Refining an antibody against a lipoyl-binding domain

A tryptophan in a loop, with aspartates close on either side, marks the site studied here on a lipoyl-binding domain-containing protein from Alphaproteobacteria. The binder was an antibody Fv that reached across this loop and the neighbouring strands. All structures were predicted, and every binding outcome was computed from them rather than measured.

Target: MVEIRISSDLWDANVNPEGIIANWFYPDGSAVAAGATITELMVEKTTFDITAPSAGILHIAVPKDGVVKPGMVVGTIDAA

Starting antibody: VH: QITLKESGPTLVKPTQTLTLTCTFSGFSLADGKGLVSWIRQPPGKALEWLASIFGLGSKKYNPSLKSRLTVTKDTSKNQVVLTMTNMDPVDTATYYCARRYDGPEGYWGQGTLVTVSS VL: DIQMTQSPSSLSTSVGDRVTITCRASQDIGYDLAWYQQKPGKAPKLLIYDIYLLASGVASRFSGSGSGTDFTFTISSLQPEDVATYFCQQYLNGTSTFGQGTKLEIK

HC and LC mark the antibody's heavy and light chains, each numbered sequentially. Every candidate was made from the running best, initially the starting antibody, and compared with it.

Predicted binding by the LC L53→F + LC N93→H candidate trailed that of the running best. The leucine in CDR-L2 had rested against target P53, while the asparagine in CDR-L3 had hydrogen-bonded through its backbone to target S8. The candidate could not be placed reliably, and neither substitution could be blamed alone.

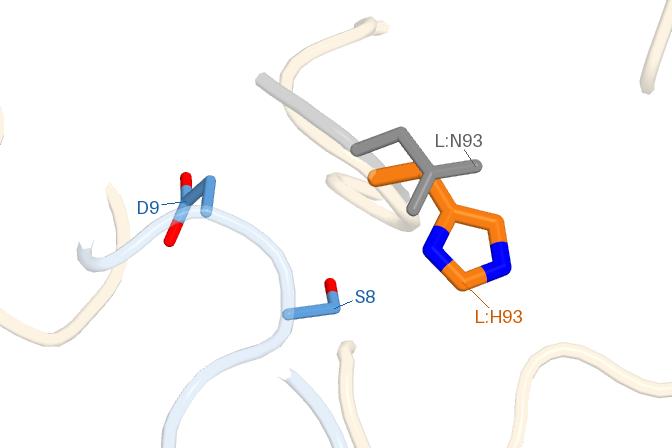
LC N93→H beside target S8 and D9, with the old side chain gray, the new one orange and target residues blue. Throughout, dashed lines are the polar contacts of just the one model drawn; some don't hold up in repeat predictions, and the text doesn't count them.

HC F54→H made the antibody bind far worse in the model. This CDR-H2 phenylalanine had lain against target D9, W11 and D12. Histidine gave no dependable pose, but its smaller, more polar ring probably covered that loop less well.

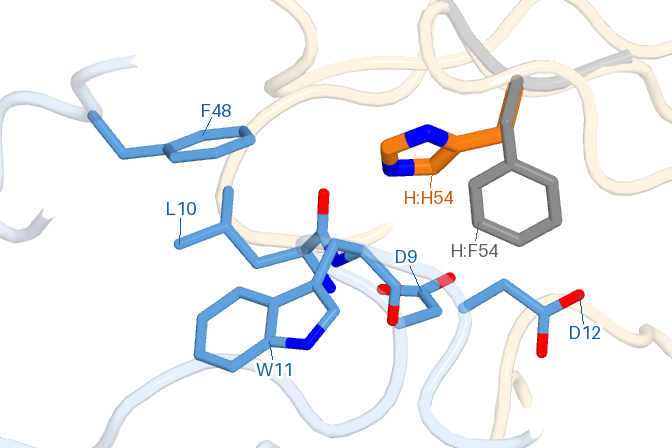
HC F54→H, laid onto the earlier design's pose, near target D9, W11 and D12.

Modelled with the target, HC D102→N + HC G106→N was seemingly a stronger binder and became the running best. In CDR-H3, the aspartate had hydrogen-bonded to the backbone of target S7. Asparagine kept that bond, added others to the target's R5 backbone and S7 side chain, and touched L10. An amide can donate hydrogen bonds as well as accept them, which may have helped. HC 106 made no consistent contact before or after, but an indirect contribution remained possible.

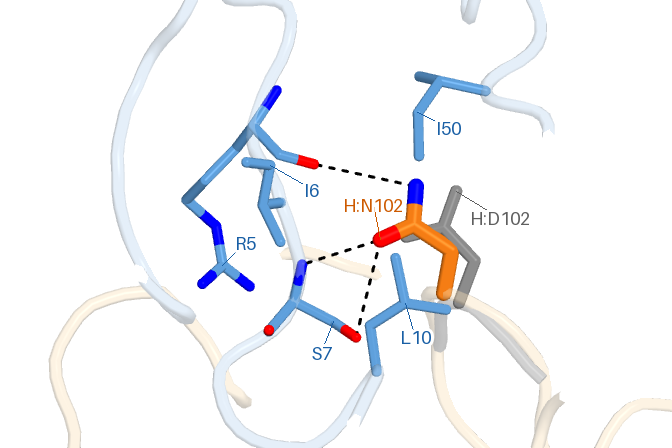
HC D102→N among target R5, S7 and L10.

Scoring HC G34→M + HC N102→W suggested much poorer binding. The CDR-H1 glycine had only grazed target L10 and F48, and the asparagine had bonded to target R5 and S7. Two bulky replacements may have crowded the interface, though no reliable pose emerged to confirm this.

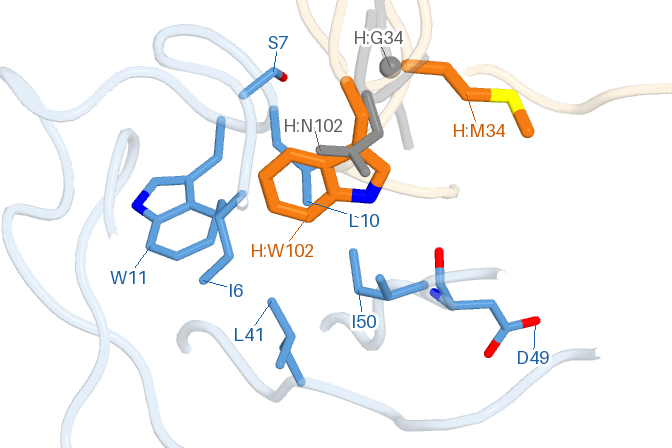
HC G34→M + HC N102→W, laid onto the earlier design's pose, near target S7, L10 and W11.

HC N102→E yielded a binder predicted to grip less firmly. Glutamate gave up the bonds to target R5 and S7, lying instead against I50 and T51 and hydrogen-bonding to T51. Together with the earlier aspartate, this suggested that a negative charge suited the position poorly.

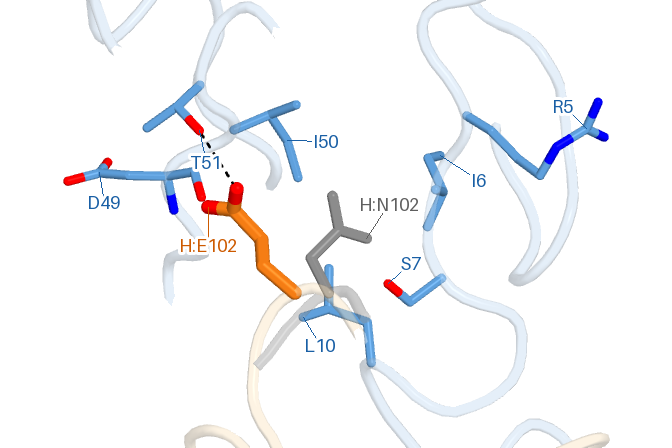
HC N102→E with target R5, S7, I50 and T51.

Introducing HC G55→S gave tighter computed binding, and the substitution was kept. The CDR-H2 glycine had made no lasting contact, whereas serine brushed target L10 and F48. It may have filled a small gap or steadied its own loop.

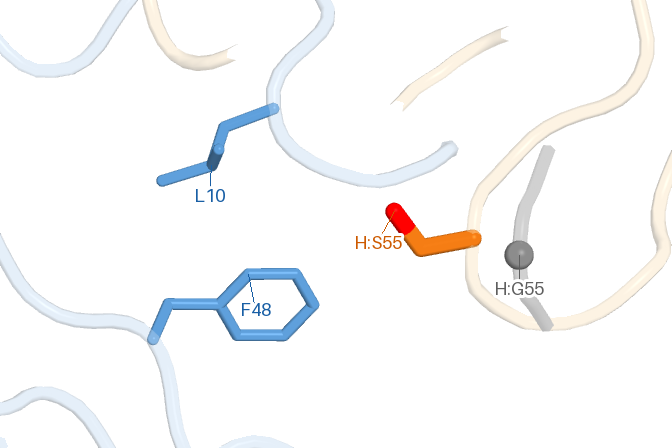
HC G55→S beside target L10 and F48.

Predicted binding by HC S58→K fell far behind that of the running best. The CDR-H2 serine had both touched and hydrogen-bonded to target D12, and lysine kept only the touch. A short, well-placed hydroxyl apparently served this aspartate better than a long, positively charged side chain.

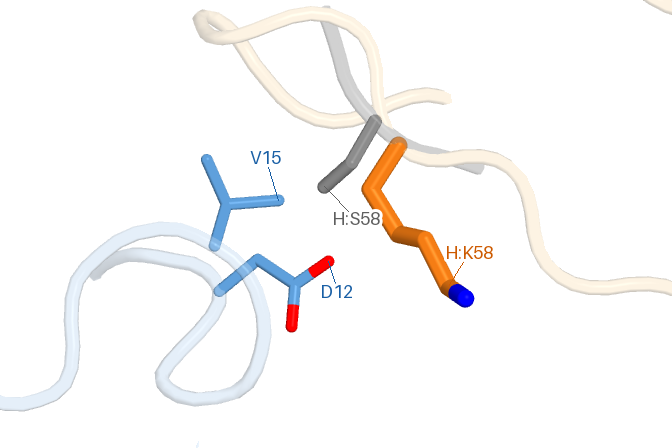
HC S58→K near target D12 and V15.

LC Y91→F made the antibody bind better in the model and was carried forward. Both rings, in CDR-L3, only skimmed target S8 and D9. Elsewhere, HC K60 regained a salt bridge to target D12 seen in the starting complex, and HC N102 traded its bonds to target R5 and S7 for one to the D49 backbone. Removing the hydroxyl may have let the wider interface settle differently.

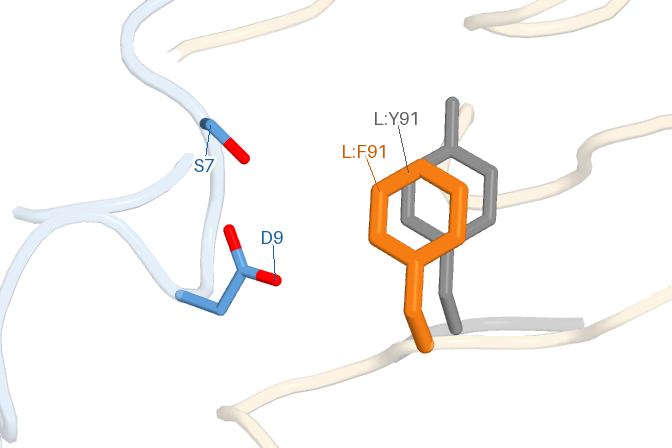
LC Y91→F near target S7 and D9.

The modelled LC F91→S candidate was seemingly no different as a binder, so phenylalanine stayed. Serine replaced the faint contacts with a hydrogen bond from its backbone to target S8. The ring thus looked dispensable, and tyrosine's drawback may have been the long reach of its hydroxyl.

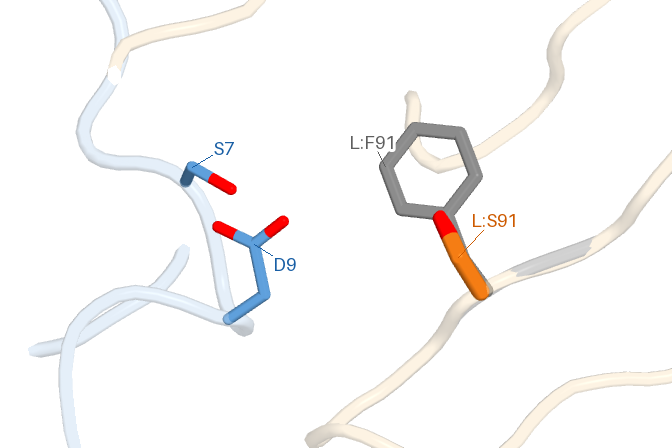
LC F91→S near target S7 and D9.

Scoring LC Y31→L + LC G94→A pointed to much poorer binding. The CDR-L1 tyrosine had leaned on target R5, and the CDR-L3 glycine had sat just within reach of target S8 and D9. With no trustworthy pose, the loss of a ring could not be separated from the addition of a methyl group.

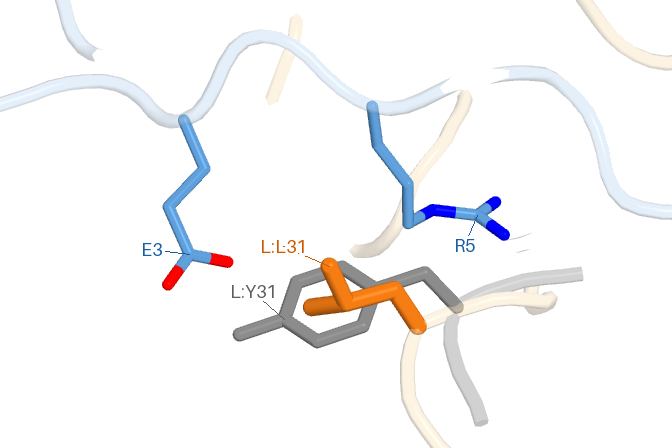
LC Y31→L beside target E3 and R5.

HC K33→Q + LC F91→Y yielded a binder expected to grip far less firmly. The CDR-H1 lysine had stretched along target T46 and F48 and bonded to the T47 backbone. Glutamine kept all but the T46 contact, while HC S55 lost its packing against target F48. The restored tyrosine still made only faint contacts, but it undid an earlier gain and probably shared the cost.

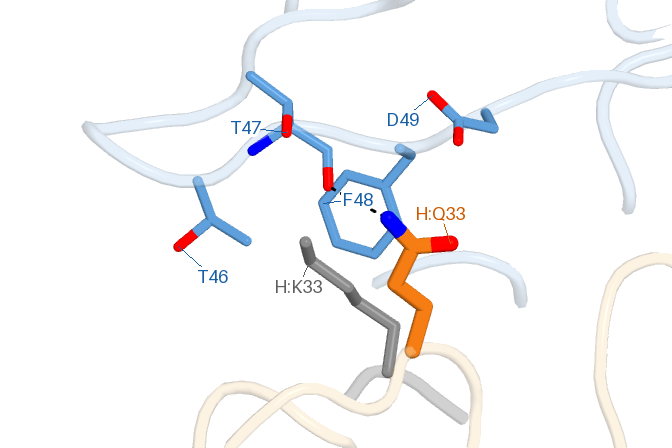
HC K33→Q alongside target T46, T47 and F48.

Introducing LC L92→S left computed binding about level, and it was not kept. The leucine had scarcely reached target S8, and serine made no regular contact. Neighbouring LC N93 exchanged its backbone bond to target S8 for a hydrogen bond to D12, perhaps an even trade.

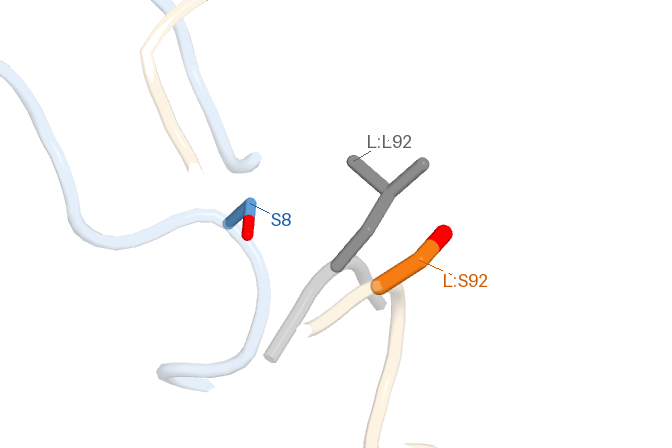
LC L92→S near target S8.

Predicted binding by LC G94→Q lagged far behind that of the running best. Where glycine had hardly touched, glutamine bonded to the backbone of target S8 and pressed against D9. However, HC S55 lost target F48, and HC L56 moved from target T46 and F48 to D12 and V15. The added side chain seemed to shift the antibody off more valuable contacts.

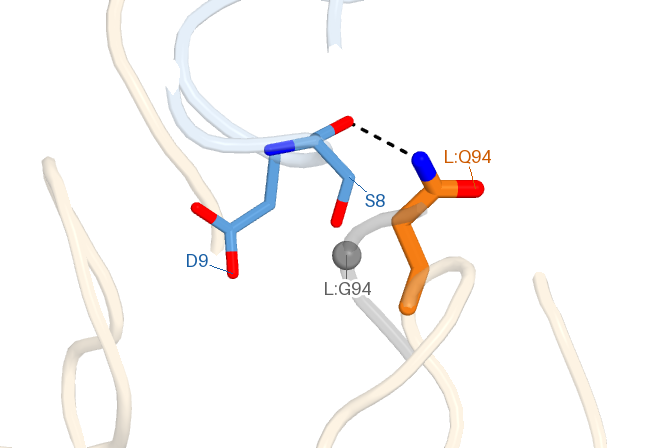
LC G94→Q beside target S8 and D9.

HC K33→F + LC F91→Y made the antibody bind worse in the model. The new HC phenylalanine spread over a broad target patch including L10, W11, L41, V43 and F48, but lacked lysine's bond to the T47 backbone. HC S55 and HC L56 again left target F48. Because the tyrosine returned too, the ring's own effect remained uncertain.

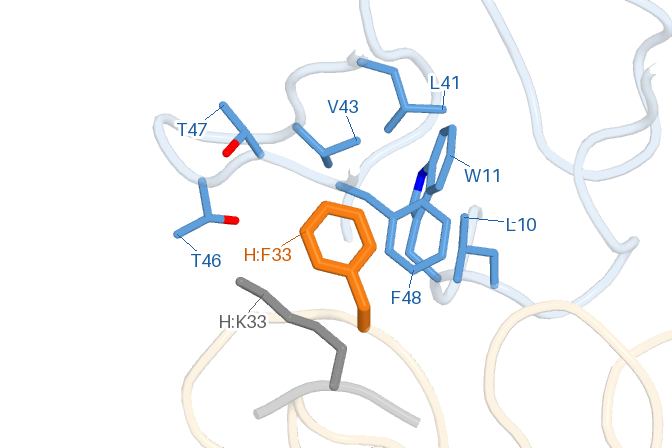
HC K33→F, with the old binder laid onto the new pose, among target L10, W11, L41, V43 and F48.

Modelled alone, HC K33→Q was seemingly a weaker binder. Glutamine still touched target F48 but lost T46 and the T47 backbone bond, suggesting that lysine's length and charged tip mattered. The drop was smaller than when LC F91→Y accompanied it, consistent with a separate cost for that tyrosine.

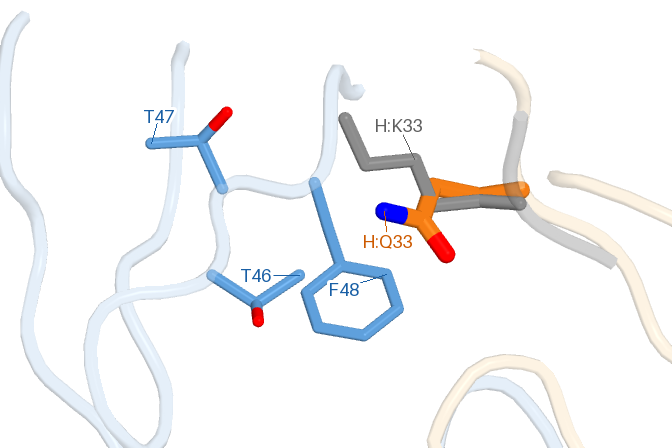
HC K33→Q with target T46, T47 and F48.

Scoring LC Y31→N suggested much poorer binding. The tyrosine had rested against target R5, and asparagine produced no credible pose. An aromatic face offers arginine a broad surface that neither asparagine nor the earlier leucine provides, a plausible explanation for both results.

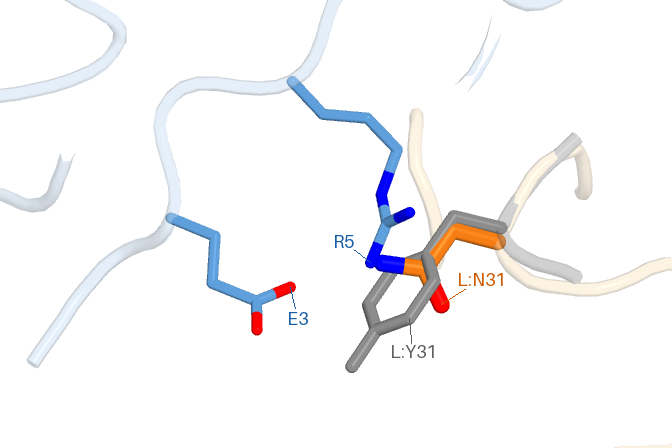
LC Y31→N beside target E3 and R5.

HC F54→H, now made in the updated running best, yielded a binder predicted to grip far less firmly. Histidine kept contact with target W11 and bonded to the L10 backbone, but lost D9 and D12. Nearby HC packing also fell away, although HC N102 recovered its earlier bonds. Hydrogen bonds apparently could not replace phenylalanine's broad coverage.

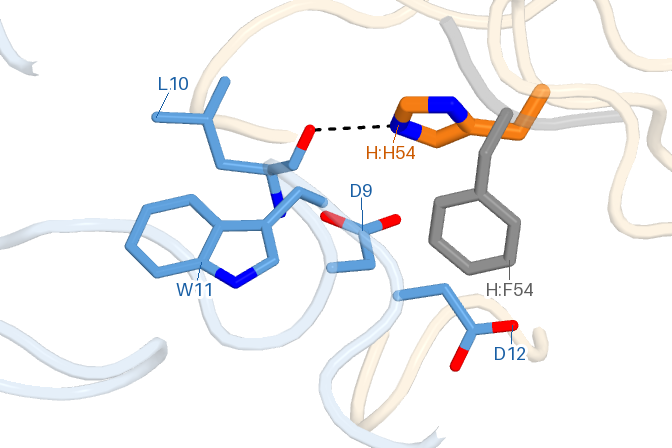
HC F54→H against target D9, L10, W11 and D12.

Introducing LC G94→V gave much looser computed binding. Valine gained a bond from its backbone to target D9, yet HC S55 lost target F48 and HC L56 lost both T46 and F48. With glutamine and, less directly, alanine, this implied that the position had little room for any side chain.

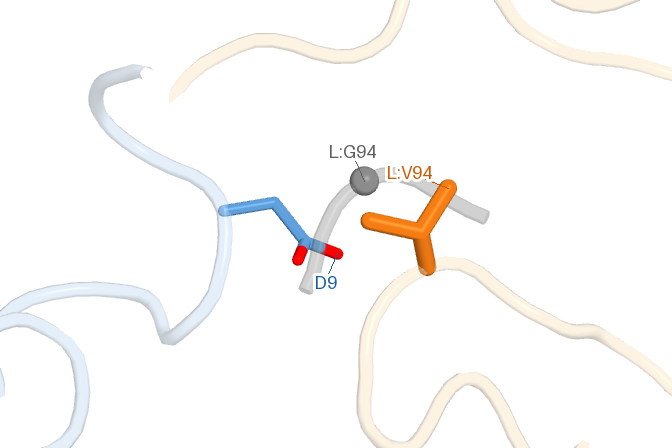
LC G94→V beside target D9.

The overall best design carried HC G55→S + HC D102→N + HC G106→N + LC Y91→F. It was predicted to bind far better than the starting antibody, with a confidently modelled interface.

Final antibody: VH: QITLKESGPTLVKPTQTLTLTCTFSGFSLADGKGLVSWIRQPPGKALEWLASIFSLGSKKYNPSLKSRLTVTKDTSKNQVVLTMTNMDPVDTATYYCARRYNGPENYWGQGTLVTVSS VL: DIQMTQSPSSLSTSVGDRVTITCRASQDIGYDLAWYQQKPGKAPKLLIYDIYLLASGVASRFSGSGSGTDFTFTISSLQPEDVATYFCQQFLNGTSTFGQGTKLEIK

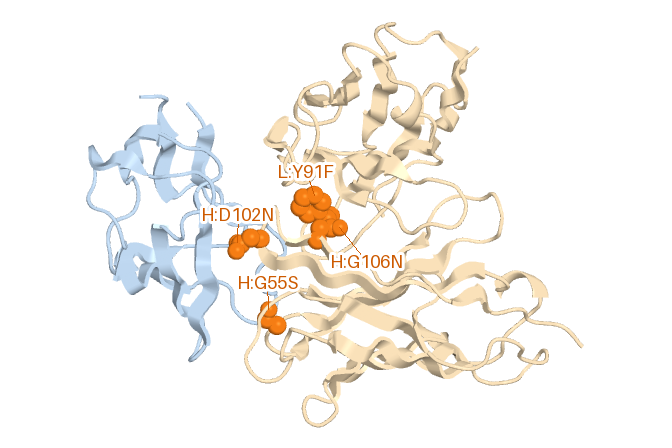
The whole final complex, with the target pale blue, the antibody pale orange and side chains that differ from the start as orange spheres.

The predictions favored a binder that held both the target's S7 to D12 loop and its T46 to D49 strand. On the loop, they preferred phenylalanine at HC 54 across target D9, W11 and D12, and a short hydroxyl at HC 58 for D12. On the strand, they preferred lysine to glutamine at HC 33, with a small serine at HC 55 joining HC L56 against target F48. Aromatic LC Y31 suited target R5, and neutral asparagine suited HC 102. Salt bridges from HC R100 to target D9 and HC K60 to target D12, along with HC Y101 against target L10, supported the modelled interface, though those positions were never varied.

The predictions also favored glycine at LC 94 and phenylalanine or serine over tyrosine at LC 91. They argued against histidine at HC 54, lysine at HC 58, an acid or possibly a bulky ring at HC 102, and any new local contact that came at the expense of the HC's packing against target T46 and F48.